Client: How can a small helical binder cover exposed hydrocarbon on a protein while also accommodating the positive charges next to it? That is the problem posed by this site on a winged helix DNA-binding domain-containing protein from Polynucleobacter meluiroseus.

The target sequence is: MEFINIMENTRFKKELPSYLRFIQLVESIGLMKLSPELDDLEAHLLDRIAINALSGTHVQIGEMLALSQLGSQATIHNRIKRLTANGYLSVRIDQADARRKYLIPTSLAKKRFDVLSKALNKAVLGA

The starting binder, 71 residues long, is: MSISDLSEEQKEEIRRMARKAARELKERGLYEDPVVQDAVVLLLQSPVYRKFGPVDVDEGDEFIRKVIESQ

Predicted starting complex, target first:
Amino acid sequence: MEFINIMENTRFKKELPSYLRFIQLVESIGLMKLSPELDDLEAHLLDRIAINALSGTHVQIGEMLALSQLGSQATIHNRIKRLTANGYLSVRIDQADARRKYLIPTSLAKKRFDVLSKALNKAVLGA
Amino acid sequence: MSISDLSEEQKEEIRRMARKAARELKERGLYEDPVVQDAVVLLLQSPVYRKFGPVDVDEGDEFIRKVIESQ
């Protein structure tokens, strides 16, 4: 009967889901307006590029531009330029083929993901 | 690039940004939150990069954090 008791006690704790606590924390930081926030497309592109980089695969600019469900090529290219100008991406040109340009997350991007991970852990552990 | 490569005027501009951020943290009751402080230090490094170029991220972190913590 202790297993059933544990399940009932867990079900009766009323608190914000961890995902929503995470969103609250991120939004309270954004309200300080200390830096231009990444828009949704910028954040999404950076996440995809970083996931691939950490999996050992560098993303070419052309591959991002082909994601037509995310926007026009001009829009995606503009967001990549903004990410680069704001210090989150660098471009590496393939020495064997200058048409191949790879998107590399910077140390600042890594720090961004470390901070977001700490916020996520805080949201989860605060349950 | 190292923080030491910046002029005193450039360093003072970074200090002004960090002092403003510390005041806003205190006004919002967030100054003692280490996760929020880490986020603020991160957010200030993007405008530093835009204005002055690629300063070493760890050196920028330490420089900004030292100012915030002295408030």

Consultant: The target offers a nonpolar patch at Ile29, Met32 and Leu34, a polar turn around Asn86, and a helix bearing Lys111, Lys118 and Lys122. Every structure and every gain or loss in binding here is computed, with no measurement to confirm it. We compare each design with the template, the best binder so far, and all substitutions are in the binder.

Client: Val40 rests against target Met32 and Leu34. Estimate whether V40W improves, impairs or maintains binding.

Consultant: It likely impairs binding, and the complex has no reliable predicted arrangement. The indole is probably too large for the space valine fills.

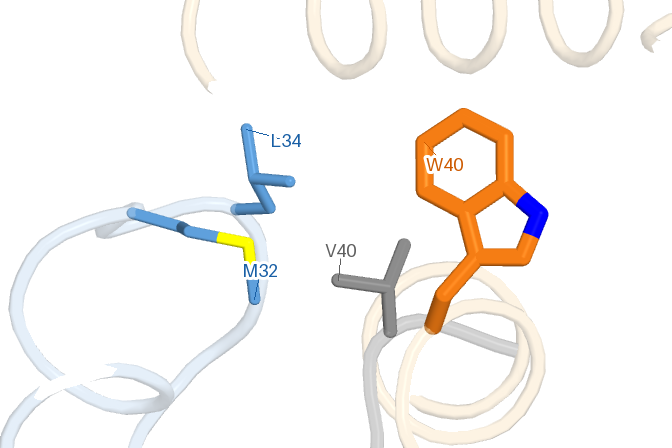
V40W near target Met32 and Leu34, with the old side chain gray, the new one orange and target residues blue. Here and below, any dashes link polar atoms that lie close in one sampled model; the text follows the consensus of the predictions, so the two can differ.

Client: Asp33, in a binder loop, forms a salt bridge with target Lys122. Could D33S give a tighter hold?

Consultant: No, a looser hold is predicted, with uncertain placement. Serine has no charge to offer the lysine, which suggests that this pairing matters.

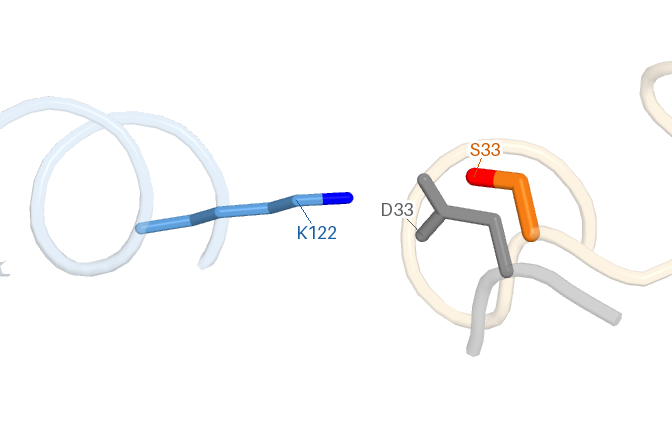
D33S near target Lys122.

Client: Glu24 grazes target Met32 and Leu34, while Leu42 lies against target Leu108, Lys111, Arg112 and Val115. Tag E24D with L42I as better, worse or a tie.

Consultant: A predicted tie, so the template stays. Asp24 still grazes its neighbors, and Ile42 keeps only target Lys111. Binder Asp58 gains a salt bridge to that lysine and binder Arg65 no longer crowds it, perhaps offsetting the lost packing.

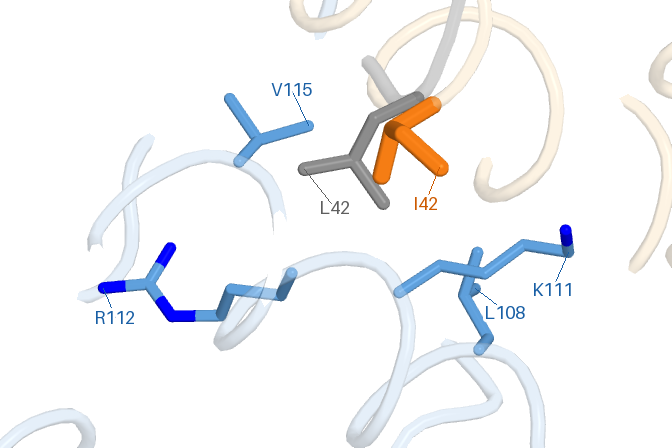
L42I with target Leu108, Lys111, Arg112 and Val115.

Client: Binder Leu25 contacts target Met32, and Asp38 pairs with target Lys118. What is your estimate for L25S with D38N?

Consultant: They likely impair binding severely, leaving no dependable docking. A nonpolar contact and a negative charge go together, so either loss could be responsible.

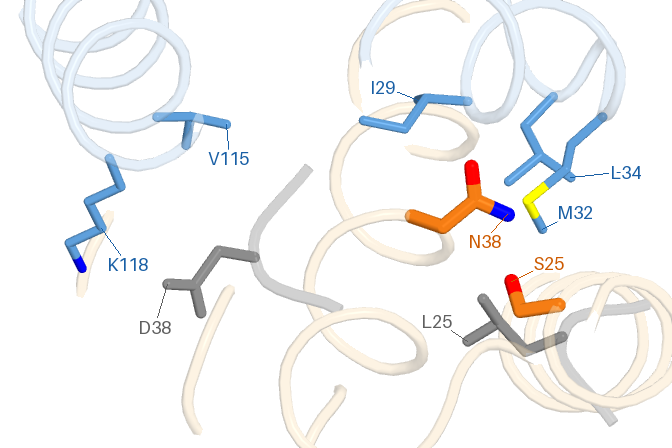
D38N and L25S overlaid on the template's pose, with target Ile29, Met32, Leu34, Val115 and Lys118.

Client: Arg65 puts a positive charge near target Lys111. Could R65H tighten the hold alongside E24D, at the glutamate skimming target Met32 and Leu34?

Consultant: No, the modelled hold stays similar, and neither is kept. His65 makes no lasting contact, Asp24 remains peripheral, and binder Pro47 replaces Leu43 against target Ser35. Any repulsion from the arginine seems to cost little.

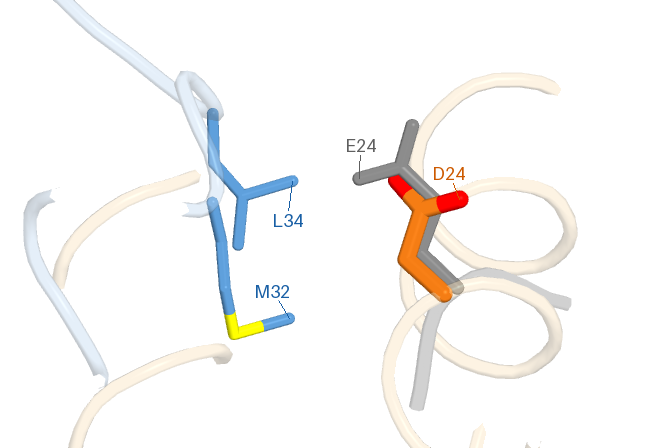
E24D beside target Met32 and Leu34.

Client: Pro34 has no consistent target partner, and Val36 sits against target Ile29. Is P34E with V36A better, worse or a tie?

Consultant: Better in the prediction, and this becomes the template. Glu34 just reaches target Lys118, while Ala36 only brushes Ile29. Binder Glu24 settles against target Met32, and near target Lys111, Asp58 forms a bridge while Arg65 moves away. Added negative charge and a smaller side chain may improve the seating, but their effects cannot be separated.

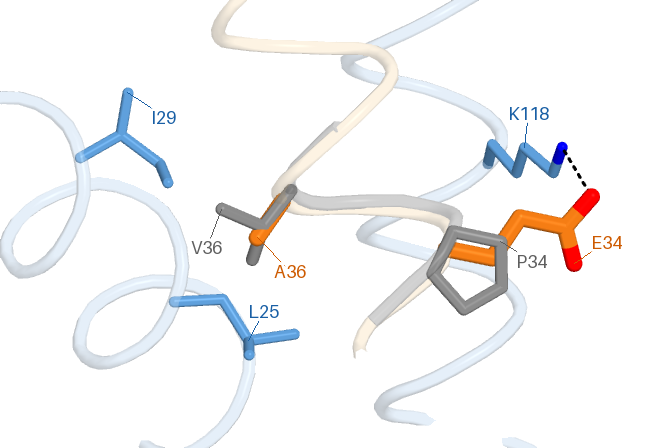
V36A and P34E with target Leu25, Ile29 and Lys118.

Client: Leu44 lightly touches target Leu34, and Tyr49 covers target Ala85, Asn86 and Gly87. Estimate the effect of L44A with Y49W.

Consultant: Likely a severe impairment, with no trustworthy placement. Tryptophan may fit the turn poorly, though shrinking Leu44 could also contribute.

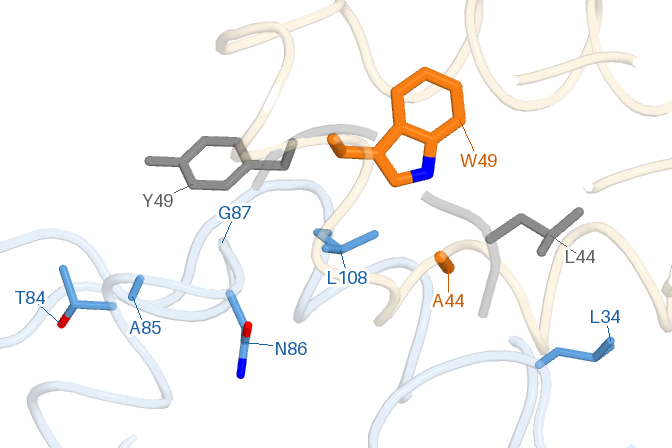
Y49W and L44A overlaid on the template's pose, with target Leu34, Thr84, Ala85, Asn86, Gly87 and Leu108.

Client: Arg28 hydrogen-bonds to the backbone of target Leu31 and leans on Met32. Could R28Q give a tighter hold when Y49W replaces the tyrosine over that turn?

Consultant: No, a far looser hold is expected. Gln28 loses the hydrogen bond and scarcely meets Met32, while Trp49 moves to target Leu34 and Ser35. Binder Arg50 loses its bond to target Asn86, and binder Glu24 and Leu42 lose some packing. The ring's relocation suggests a poor fit at the turn, although neither design tests tryptophan alone.

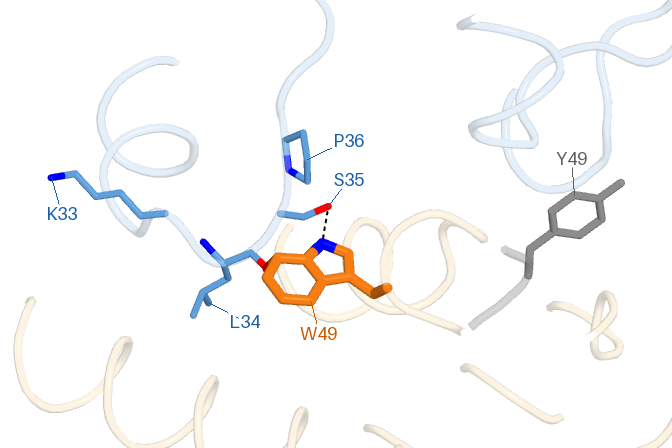
Y49W with target Lys33, Leu34, Ser35 and Pro36, the old binder overlaid on the new pose.

Client: Glu34 only just reaches target Lys118. Which tag does E34D get?

Consultant: Much worse, by prediction, with docking left uncertain. Aspartate keeps the charge but shortens the reach. Since the starting proline docks without any contact here, reach cannot be the whole explanation; the local helix geometry may also suffer.

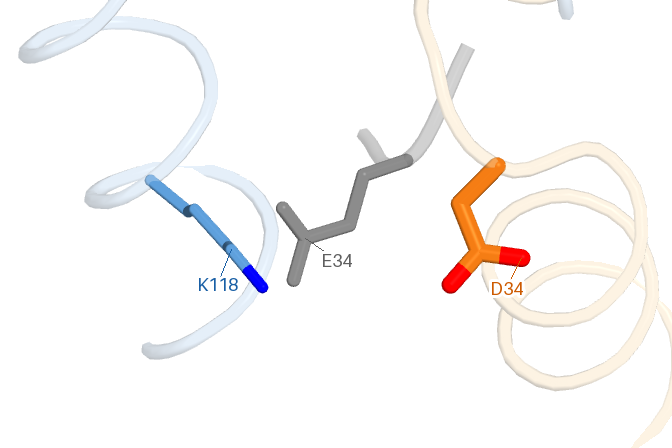
E34D overlaid on the template's pose, near target Lys118.

Client: Ala39 nestles against target Ile29. Does A39G improve, impair or maintain binding?

Consultant: It likely maintains binding, so the template stays. Gly39 makes glancing contact with target Ile29 and Val115, suggesting that the methyl group is dispensable.

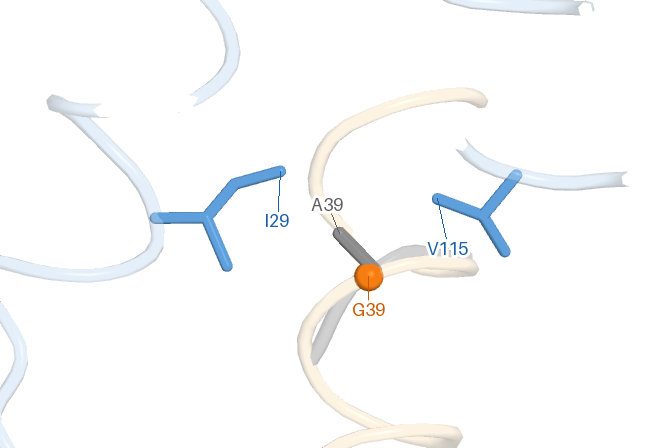
A39G with target Ile29 and Val115.

Client: Glu34 skims target Lys118, and Asp58 bridges to target Lys111. Could E34N with D58E strengthen the hold?

Consultant: No, the predicted hold is far looser and the orientation unresolved. Asparagine is short like aspartate and also uncharged, making it a plausible cause, but the longer acid at 58 may share responsibility.

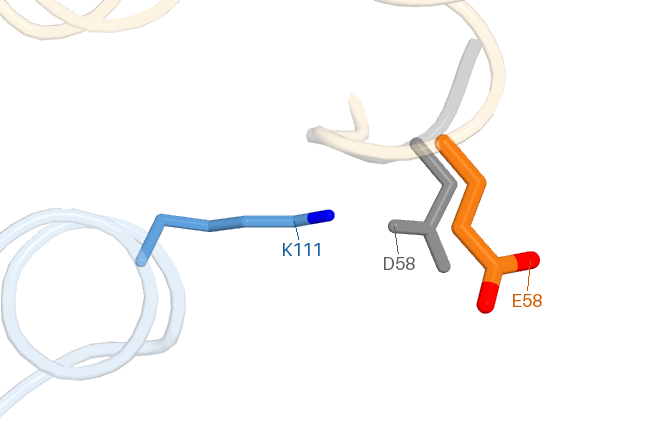
D58E overlaid on the template's pose, near target Lys111.

Client: Leu30 brushes target Ile29 and Met32, and Ala36 brushes Ile29. Tag L30Y with A36E.

Consultant: Far worse in the model, with no convincing arrangement. A larger ring could crowd this nonpolar patch, and a carboxylate there could lose its water without gaining a partner.

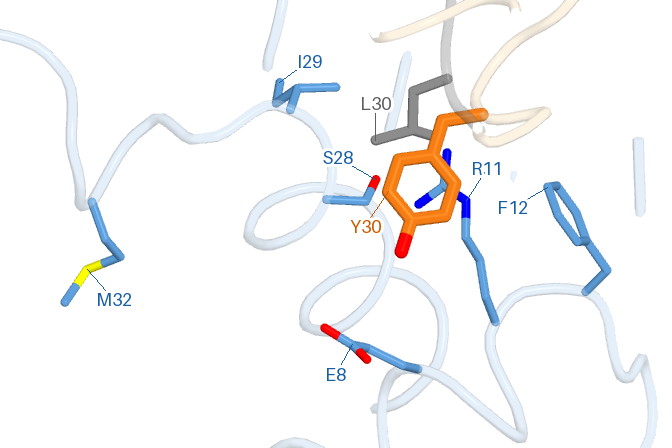
L30Y with target Glu8, Arg11, Phe12, Ser28, Ile29 and Met32.

Client: Binder Leu25 rests on target Met32, and Gln45 grazes target Leu108. Your estimate for L25M with Q45W?

Consultant: They likely impair binding. Met25 retains its contact, and Trp45 presses against Leu108, which binder Val57 no longer covers. The ring may merely trade one contact for another, but the contacts do not clearly explain the decline.

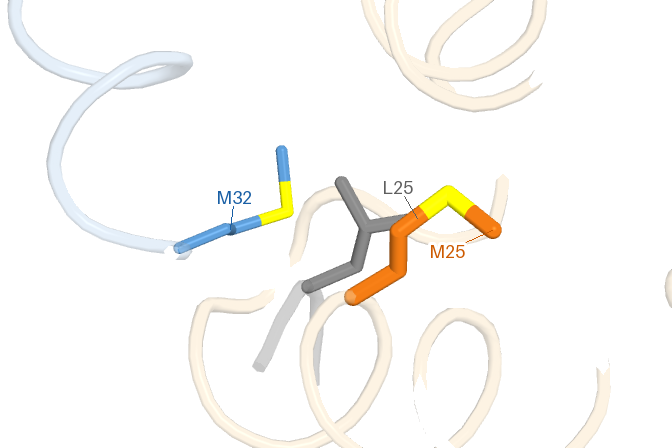
L25M beside target Met32.

Client: Glu24 now lies against target Met32, and Pro47 skims target Ser35. Could E24L with P47K give a tighter hold?

Consultant: Yes, a tighter hold is predicted, making this the template. Leu24 covers both target Met32 and Leu34, while Lys47 only grazes Leu34 and Ser35. Binder Gln45 replaces Val57 against target Leu108, Leu42 leaves target Val115, and Asp58 loses its bridge. Hydrocarbon plausibly suits this patch better than an acid, though removing proline may also help.

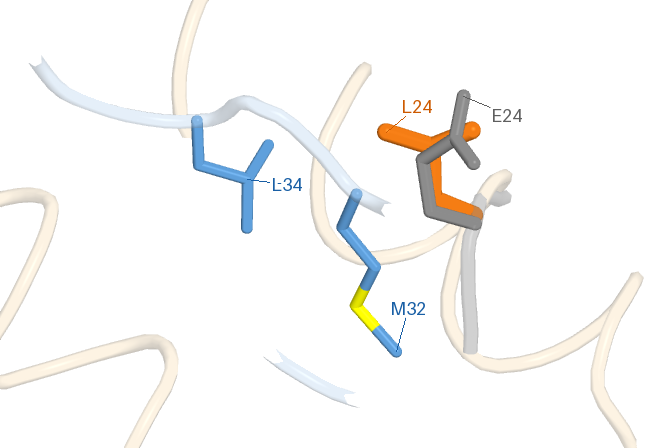
E24L with target Met32 and Leu34.

Client: Ala39 meets target Ile29, and Leu44 lightly touches target Leu34. Is A39M with L44S better, worse or a tie?

Consultant: A computed tie, so neither carries forward. Met39 spans target Ile29 and Val115, while Ser44 has no lasting partner. Among other shifts, Asp58 replaces Asp61 in the binder's bridge to target Lys111. Gains and losses may simply balance.

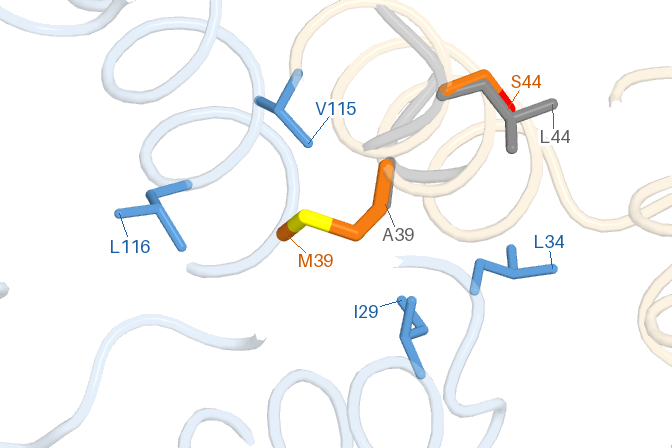
A39M and L44S with target Ile29, Leu34, Val115 and Leu116.

Client: Arg28 still bonds to the backbone of target Leu31 and contacts Met32. Estimate the effect of R28V alone.

Consultant: It likely impairs binding. Val28 hardly reaches Met32 and has no side-chain hydrogen-bond donor. Considering glutamine too, the site appears to need arginine's combination of length and polar tip.

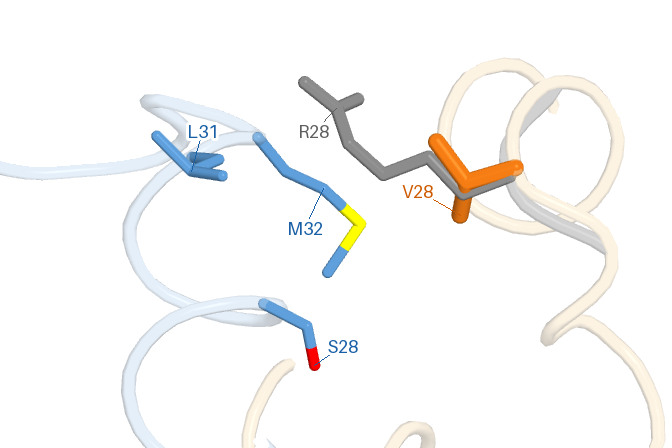
R28V with target Ser28, Leu31 and Met32.

Client: Asp38 pairs with target Lys118, and Leu44 grazes target Leu34. Could D38S with L44M tighten the hold?

Consultant: No, a much looser hold is expected. Ser38 only brushes target Val115 and Lys118, Met44 finds no consistent partner, and binder Gln45 leaves target Leu108. New contacts from binder Val40 and Asp58 do not compensate. The lost salt bridge is the likelier cause, since both designs removing this charge fare badly, though neither isolates it.

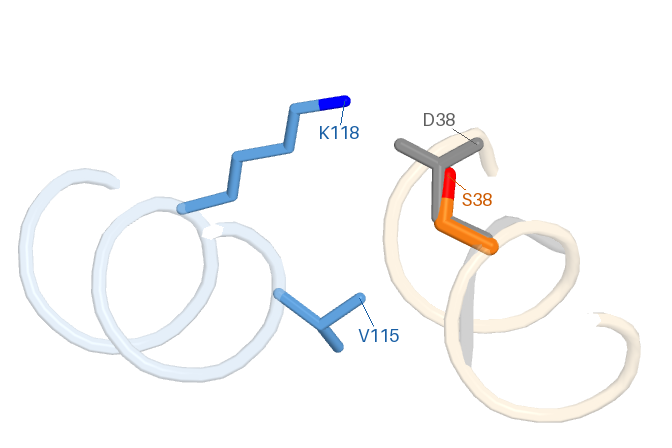
D38S with target Val115 and Lys118.

Client: Ala39 still sits against target Ile29. Tag A39G on the current template.

Consultant: Better in this prediction, and it is kept. Gly39 again touches target Ile29 and Val115 only lightly, so the contacts do not explain the gain. The earlier tie suggests that the benefit depends on the surrounding sequence, which now includes Leu24 and Lys47.

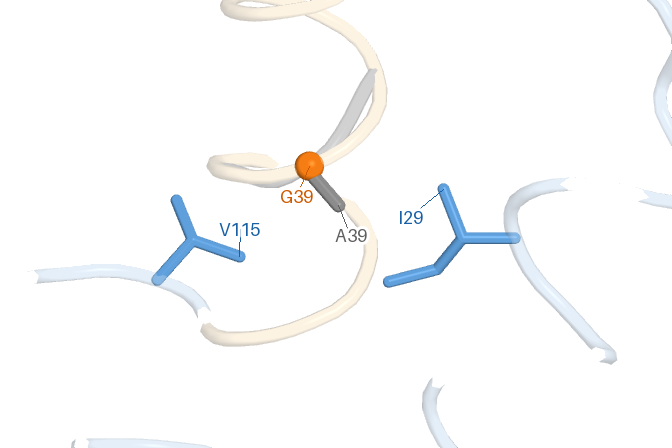
A39G beside target Ile29 and Val115.

Client: Which design is best overall?

Consultant: That last one, carrying E24L, P34E, V36A, A39G and P47K. It is predicted to bind far better than the start, with a confidently modelled interface.

Its sequence is: MSISDLSEEQKEEIRRMARKAARLLKERGLYEDEVAQDGVVLLLQSKVYRKFGPVDVDEGDEFIRKVIESQ

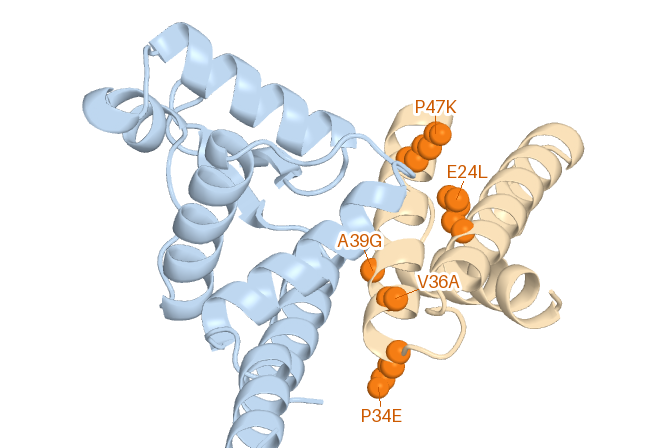
The final complex, with the target pale blue, the binder pale orange and side chains that differ from the start as orange spheres.

Client: So what does this target want from a binder?

Consultant: The predictions favor moderately sized nonpolar side chains around target Met32 and Leu34, supplied by binder Ala21, Leu24, Leu25, Val40 and Leu43, with Arg28 reaching the target backbone. They favor acids facing the lysines: binder Asp33 with target Lys122, Glu34 and Asp38 with Lys118, and Asp61 with Lys111. Binder Val35 and Leu42 add packing along that helix, while Tyr49, Ser46 and Arg50 engage the turn at target Asn86. Small residues at binder positions 36 and 39 suit the best design, although position 39 also accommodates methionine.

Single substitutions argue against tryptophan at binder position 40, serine at 33, aspartate at 34 and valine at 28. Paired substitutions caution, less firmly, against neutralizing Asp38, putting tryptophan at 45 or 49, and bringing extra bulk or charge toward target Ile29 from positions 30 and 36.